# A minibinder for cyclic pyranopterin monophosphate synthase

Target, cyclic pyranopterin monophosphate synthase from the PVC group: MEFTHIDEKGRPTMVDVGDKQTTTRVAVARATLDLPPEVAERLVEGDITTAKGSVFSTAILAGIQAAKKTPQLIPLCHVVPLDDVSVEVTPGEDGRELVVICRAKAEHKTGVEMEALTGATVAALTIYDMTKALSRDVVVREIRLMEKSGGKNDFRRED

Starting binder: SLKLTFNPKSDLKEAKDMVEESIEKGGEYVKEVNEEGKEEYEEAVEKHKEMYEEFKEDYEKLQ

Predicted starting complex, target first:
Amino acid sequence: MEFTHIDEKGRPTMVDVGDKQTTTRVAVARATLDLPPEVAERLVEGDITTAKGSVFSTAILAGIQAAKKTPQLIPLCHVVPLDDVSVEVTPGEDGRELVVICRAKAEHKTGVEMEALTGATVAALTIYDMTKALSRDVVVREIRLMEKSGGKNDFRRED
Amino acid sequence: SLKLTFNPKSDLKEAKDMVEESIEKGGEYVKEVNEEGKEEYEEAVEKHKEMYEEFKEDYEKLQ
Repeated sequence: MEFTHIDEKGRPTMVDVGDKQTTTRVAVARATLDLPPEVAERLVEGDITTAKGSVFSTAILAGIQAAKKTPQLIPLCHVVPLDDVSVEVTPGEDGRELVVICRAKAEHKTGVEMEALTGATVAALTIYDMTKALSRDVVVREIRLMEKSGGKNDFRRED
Repeated sequence: SLKLTFNPKSDLKEAKDMVEESIEKGGEYVKEVNEEGKEEYEEAVEKHKEMYEEFKEDYEKLQ
């Protein structure tokens, strides 16, 4: 049994997850990118193409794989086998904004918010990487947890 | 928008089609728009193949 916990003196210790119930855990994270005009004008038929390939498609695949690798990237996260991961990239009306949504689901004793956040983050960084030759002014504006459920402190942000 | 879902019921074909289309469009781009990007494209093709193989391996573990 591995533990991480904050004791009564504020020091980190291992948390004992053995007492928590396995429930359906869902989390949704959002990353928002601002695209400068020279990148936005390259949006054609729902994707952007570069010599590296299709930007949205590549970012979606990278985000899904990153969500599954979260314990390798975020050292204090519990290993949570994911039942379902999705990544969606949606351009704004004028193509000057991209919204990345990563949703993760598992049956587990701990939540999956870090998996959702990691998936959204790596998808956004993949978009940045594949478009940086077009402009240095692509910005990952915000990465935010939008929803979590199945634990004690469930919430959903309105948007 | 473009979306992919990974779970035991998802279709591995959809992920494969995404990779193949990405490779095809990158090649068209280099040929028609930016021939100087050929070396970058060739490296990206290998990376796309690696991504697909990892995705396939993970999918098979879920079956």

All structures and binding effects described here were computed, and none were measured.

## The binder's second helix

Following p.Val45Lys + p.Glu54Trp, the complex showed greatly improved predicted binding. Binder Glu54 had formed a salt bridge with target Lys69, whereas Trp54 lay against target Gln65, Lys68 and Lys69. Their long side chains can offer an indole ring a broad surface. Position 45 made no lasting contact either way, so tryptophan was the likelier contributor. This mutant became the best design so far.

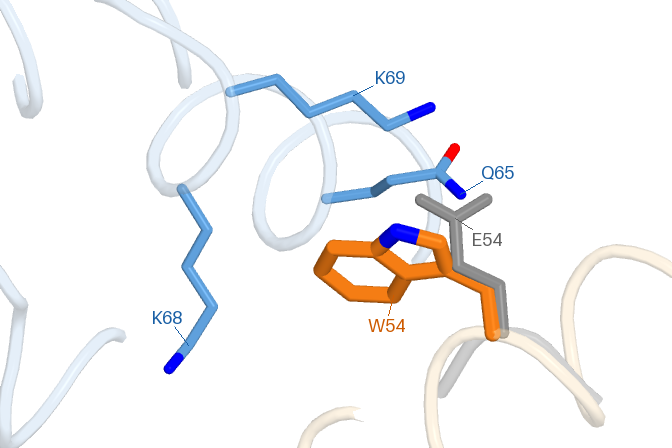
The p.Glu54Trp substitution beside target Gln65, Lys68 and Lys69, with the old side chain gray, the new one orange and target residues blue. Here and below, any dashes link polar atoms that lie close in one sampled model; the text counts only contacts that most of the models share.

Where p.Ala44Leu + p.Phe55Leu + p.Leu62Ile was made, predicted affinity fell sharply. Binder Leu44 met target Lys52 as alanine had. Leu55 kept target Leu61 and Gln65 but no longer reached Ile64, and Ile62 lost a faint contact with target Lys68 and Leu82. These modest changes did not single out a cause, and the mutant was dropped.

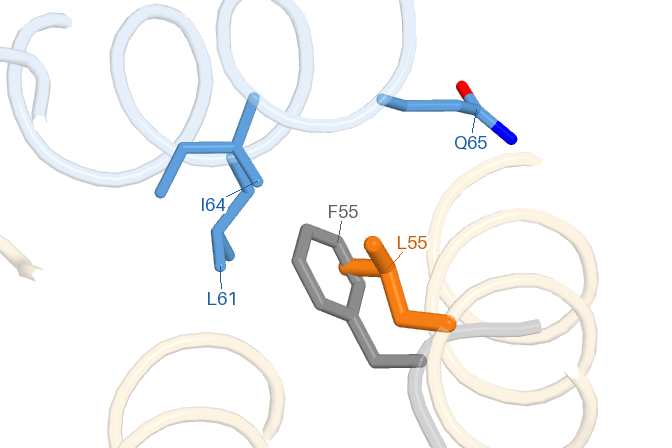
The p.Phe55Leu substitution near target Leu61, Ile64 and Gln65.

## The paired strands

As for p.Phe6Leu + p.Asn7Leu + p.Glu21Leu + p.Leu62Arg, the binder was predicted to bind far worse and could not be placed reliably on the target. Leucine could not reproduce the hydrogen bond from binder Asn7 to target Asp84, and Arg62 may have brought positive charge near target Lys68. Both explanations remained tentative, and nothing was kept.

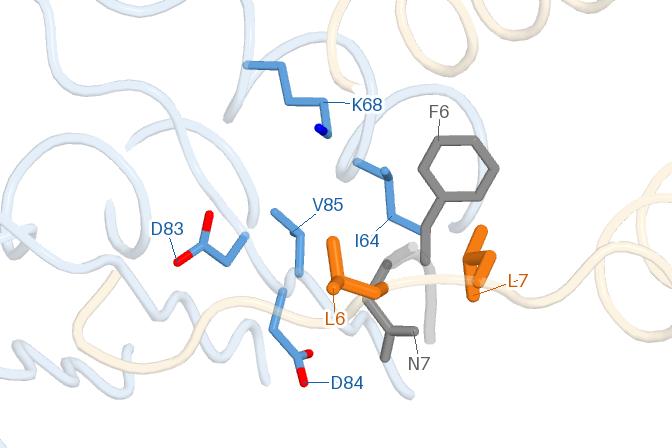
The p.Phe6Leu + p.Asn7Leu substitutions laid onto the earlier pose, near target Ile64, Asp84 and Val85.

The predicted consequence of p.Phe6Leu + p.Asn7Ser + p.Glu21Asp + p.Phe55Leu was strengthened binding. Binder Leu6 preserved the packing on target Ile64 and the backbone bond to Val85. Ser7 touched target Asp84 without a hydrogen bond, Asp21 stayed peripheral, and Leu55 retained only target Gln65. Elsewhere, binder Pro8 gained target Asp83 and binder Met51 gained target Ala62, while binder Asp58 stopped packing on target Lys68.

No single substitution could be credited, but both new leucines had appeared in rejected mutants and were evidently tolerable here. This became the best design so far.

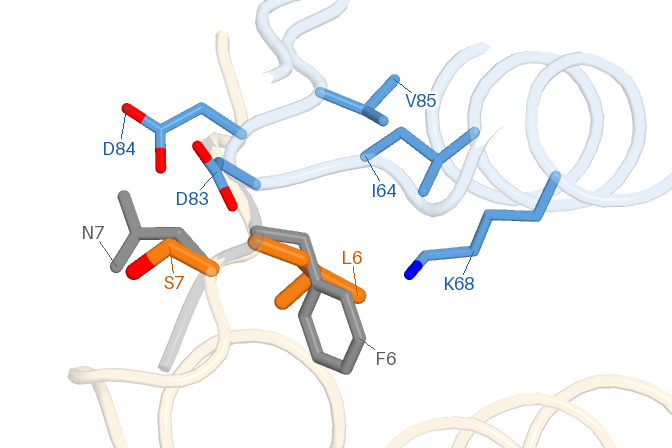
The p.Phe6Leu + p.Asn7Ser substitutions near target Ile64, Asp83, Asp84 and Val85.

The pair p.Leu6Ile + p.Ser22Asn was likely a wash for predicted binding. Binder Ile6 kept leucine's contacts, and Asn22, in the first helix, reproduced serine's hydrogen bonds to target Thr58 and the Ser54 backbone. Binder His48 traded target Thr58 for the Lys52 backbone, and binder Ser7 gained a hydrogen bond to target Asp84. Similar chemistry apparently did the same jobs, and neither substitution was adopted.

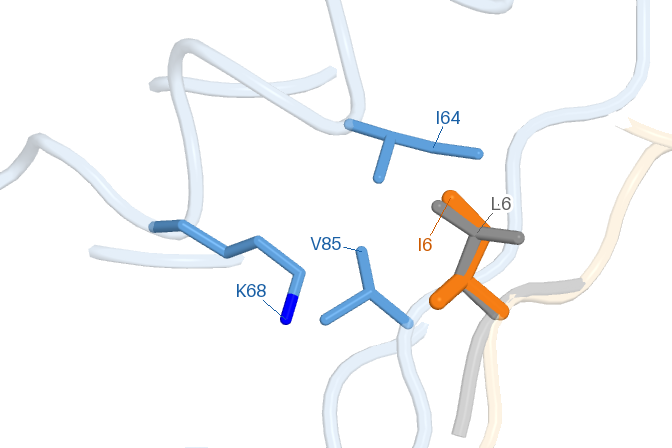
The p.Leu6Ile substitution near target Ile64, Lys68 and Val85.

Following p.Leu2Ile + p.Lys25Ala, modelled binding was essentially unchanged. Binder Ile2 still covered target Phe56 and Ile60 and bonded to the Val89 backbone, while exchanging target Ser57 for Asp47. This hydrophobic patch seemed to accept either isomer. Binder position 25 only grazed the target before and after. The best design so far stood.

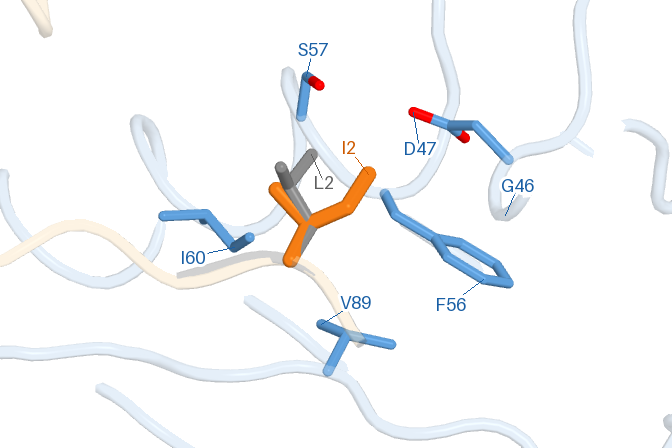
The p.Leu2Ile substitution near target Asp47, Phe56, Ser57, Ile60 and Val89.

## The binder's first helix

Where p.Pro8Asn + p.Val19Phe + p.Ser22Asn was made, predicted affinity was preserved. Binder Asn8 added hydrogen bonds to the backbone of target Leu82 and Asp83, and Phe19 rested on target Leu61 as valine had. However, Asn22 bonded only to target Thr58, which binder His48 released. Gains and losses may have cancelled, and the mutant was set aside.

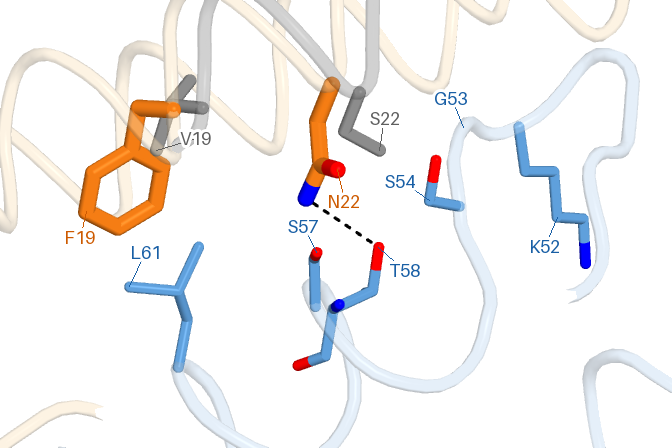
The p.Ser22Asn + p.Val19Phe substitutions near target Ser54, Thr58 and Leu61.

As for p.Asp21Glu + p.Ser22Val, the binder ended up with weaker predicted binding. Binder Val22 touched target Gly53 but, lacking a hydroxyl, lost serine's hydrogen bonds to target Ser54 and Thr58. Glu21 gave up only a glancing contact, so leaving those polar partners unserved was the more plausible cost. Neither substitution was kept.

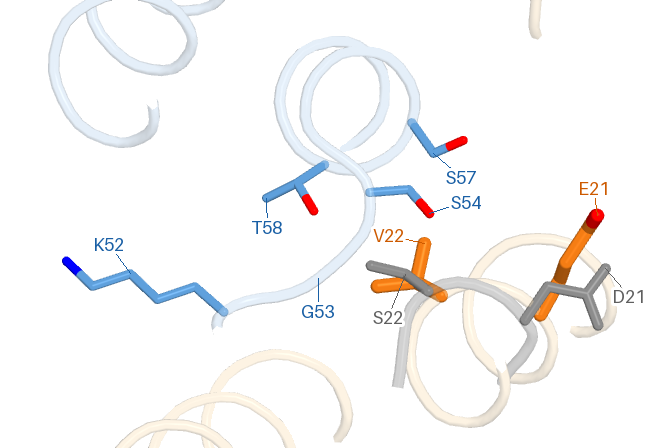
The p.Ser22Val + p.Asp21Glu substitutions near target Gly53, Ser54 and Thr58.

The computed consequence of p.Lys3Ala + p.Tyr29Phe + p.Asp58Glu was weakened binding. Binder Phe29 still lay along the target's Thr49–Ala51 loop but lacked the hydroxyl that had bonded to target Arg42. Ala3 still touched target Glu88, though without a complementary charge, and Glu58 kept the salt bridge to target Lys68. Binder Leu4, Pro8 and Leu55 also lost packing, so the hydroxyl was only one suspect. The mutant was discarded.

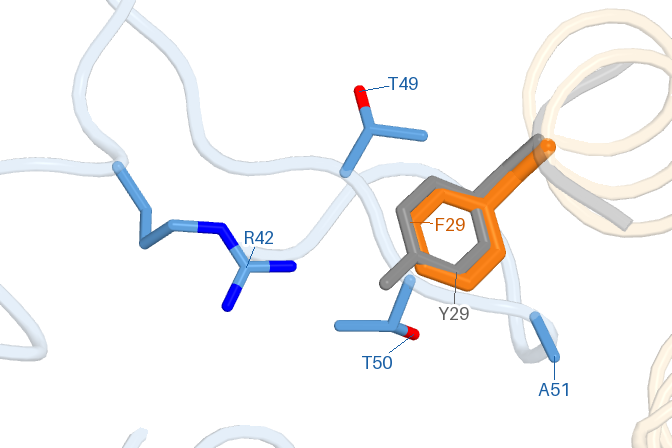
The p.Tyr29Phe substitution near target Arg42, Thr49, Thr50 and Ala51.

The combination p.Leu6Glu + p.Lys25Leu + p.Gly26Met was likely a major setback, with no dependable binding mode predicted. Binder Glu6 put a charge where leucine had covered target Ile64. Met26 added bulk where glycine had sat close to the target loop around Thr50 and Gly53, while Leu25 replaced a marginal contact. Either the charge or the bulk could have been disruptive, and nothing was carried forward.

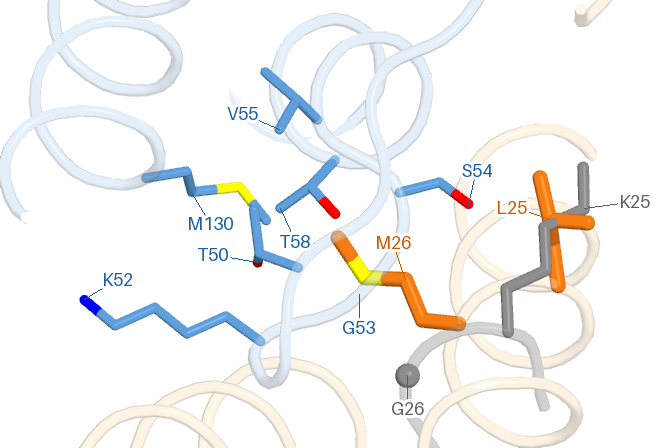
The p.Gly26Met + p.Lys25Leu substitutions laid onto the earlier pose, near target Thr50, Lys52, Gly53 and Ser54.

Following p.Met18Ile + p.Gly26Met + p.Tyr29Trp, the complex showed severely impaired predicted binding. Binder Ile18 kept target Ser57 and Leu61, and Met26 pressed on target Lys52 and Gly53, but Trp29 lost target Arg42 and Ala51. Binder Ser22, Val30 and Glu40 also lost target Thr58, Ala51 and Lys52, respectively. This suggested that the larger side chains unseated the binder from the loop. The mutant was rejected.

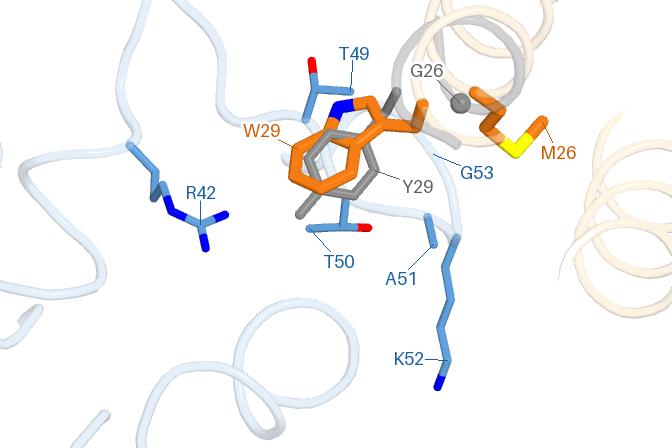
The p.Tyr29Trp + p.Gly26Met substitutions near target Arg42, Ala51, Lys52 and Gly53.

## The binder's strand and its neighbors

Where p.Leu2Glu + p.Leu4Lys + p.Tyr29Glu + p.Glu40Tyr was made, predicted affinity plunged and no credible complex emerged. Binder Leu2 and Leu4 had together covered target Phe56, Ile60 and Ile64, where burying charges would probably be costly. The mutant also removed binder Tyr29's ring from the target loop and changed a partner of target Lys52, so blame could not be divided. It was not retained.

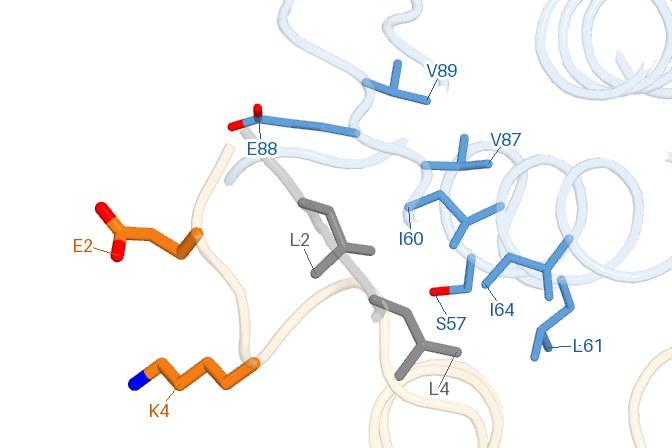
The p.Leu4Lys + p.Leu2Glu substitutions laid onto the earlier pose, near target Ile60, Ile64, Val87 and Val89.

As for p.Ser1Gly + p.Pro8Arg + p.Asn34Asp, the binder was predicted to bind better. Binder Gly1 gave up serine's hydrogen bond to target Glu88, and position 34 remained without a steady partner. Arg8 added a salt bridge to target Asp83 and a backbone hydrogen bond, which proline cannot donate. Binder Ser7 also bonded to target Asp84, and binder Met18 reached target Ile60. Asn8 had made the backbone bond without a net gain, so arginine's charge plausibly helped, though it was not tested alone. This became the best design so far.

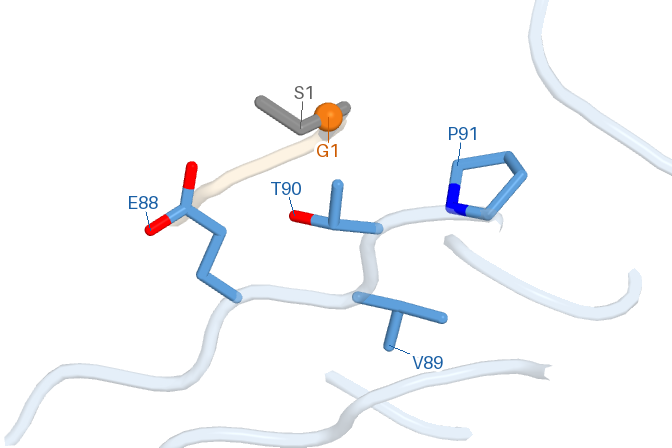
The p.Ser1Gly substitution near target Glu88, Val89 and Thr90.

The predicted consequence of p.Leu6Glu + p.Met18Ile was greatly weakened binding, with no trustworthy placement on the target. Binder Met18 had spanned target Ser57, Ile60 and Leu61. Ile18 had earlier allowed a defined complex, albeit in a poor mutant, whereas neither Glu6 mutant did. That pointed toward the charge beside target Ile64 without clearing isoleucine. Both substitutions were dropped.

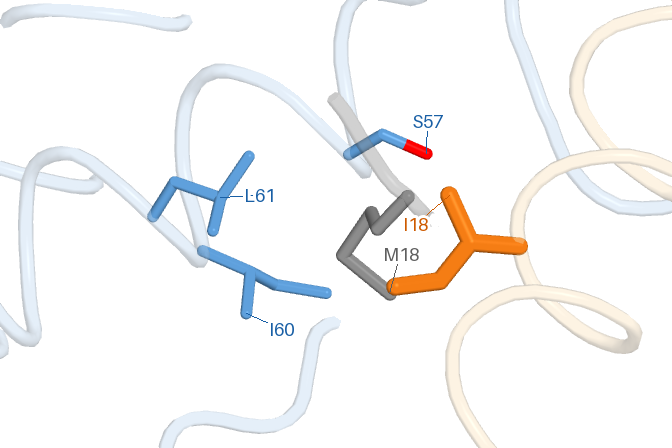
The p.Met18Ile substitution laid onto the earlier pose, near target Ser57, Ile60 and Leu61.

The set p.Ser7Asn + p.Arg8Pro + p.Ser22Thr was likely a setback for predicted binding. Binder Asn7 and Pro8 still touched target Asp84 and Asp83, but their predecessors' hydrogen bonds and salt bridge vanished. Thr22 met target Gly53 and Ser54 without serine's hydrogen bonds. Since threonine has a hydroxyl, its branching, shared with valine, may have been the obstacle. The best design so far was unchanged.

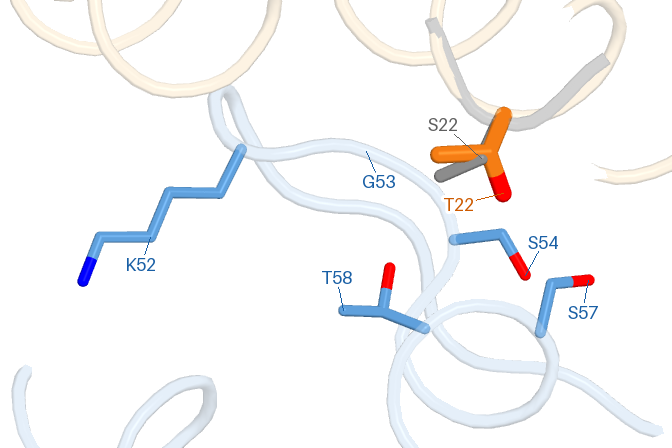
The p.Ser22Thr substitution near target Gly53, Ser54 and Thr58.

Following p.Lys3Gln + p.Leu4Ile, modelled binding was much poorer. Binder Gln3 still touched target Glu88 but carried no charge. Ile4 kept target Ile60, Leu61 and the Val87 backbone bond yet missed Ile64, and binder Val19 lost target Leu61. Leucine's shape and lysine's charge may both have mattered, although these small shifts hardly explained so large a drop. Neither substitution was adopted.

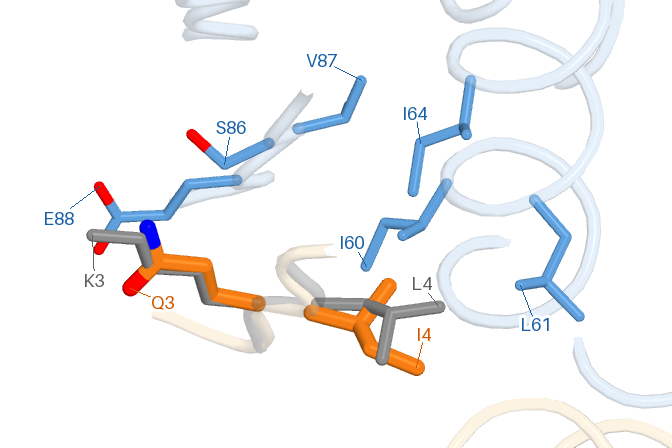
The p.Leu4Ile + p.Lys3Gln substitutions near target Ile60, Ile64, Val87 and Glu88.

Where p.Leu6Phe + p.Ser22Asp + p.Tyr29Leu + p.Leu62Tyr was made, predicted affinity dropped steeply. Binder Phe6 added packing on target Lys68, and Tyr62 reached target Pro81. Asp22 kept target Thr58 but exchanged Ser54 for Ser57, while Leu29 lost the bond to target Arg42. Binder Leu4 and Val19 also left target Leu61, and binder Met18 left target Ile60. The peripheral gains apparently could not repay these losses, and the mutant was discarded.

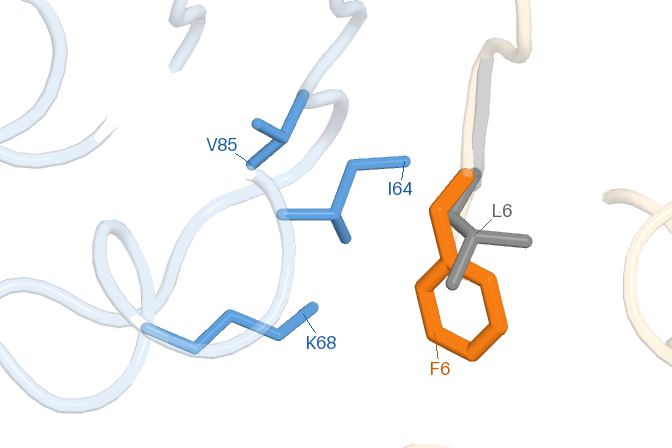
The p.Leu6Phe substitution near target Ile64, Lys68 and Val85.

## The complete interface

The best design overall carried p.Ser1Gly + p.Phe6Leu + p.Asn7Ser + p.Pro8Arg + p.Glu21Asp + p.Asn34Asp + p.Val45Lys + p.Glu54Trp + p.Phe55Leu. It had a confidently modelled interface and was predicted to bind far better than the starting binder.

Final binder: GLKLTLSRKSDLKEAKDMVEDSIEKGGEYVKEVDEEGKEEYEEAKEKHKEMYEWLKEDYEKLQ

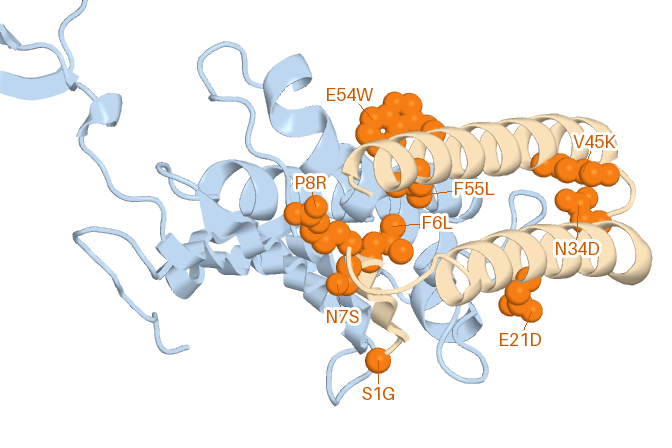
The final complex, with the target pale blue, the binder pale orange and side chains that differ from the start shown as orange spheres.

The predictions favored a binder strand paired with the backbone of target Asp83, Val85, Val87 and Val89, turning hydrophobic side chains toward target Phe56, Ile60, Leu61 and Ile64. Leucine or isoleucine served at binder positions 2 and 6, and leucine at 4, with binder Met18, Val19 and Met51 extending the cover. Binder Lys3, Ser7 and Arg8 suited the acidic target residues Glu88, Asp84 and Asp83.

On the first helix, the predictions favored a small, neutral hydrogen-bonding residue at binder position 22 for target Thr58, glycine at 26 beside the target loop, and tyrosine at 29 for target Arg42. On the second, they favored binder Trp54 across target Gln65, Lys68 and Lys69, with binder Asp58 pairing with Lys68.

They disfavored charges at binder positions 2, 4 and 6, valine, threonine or aspartate at 22, bulk at 26, and replacing Lys3, Met18, Tyr29 or Leu62. Because substitutions always came in groups, each of these preferences remained an inference.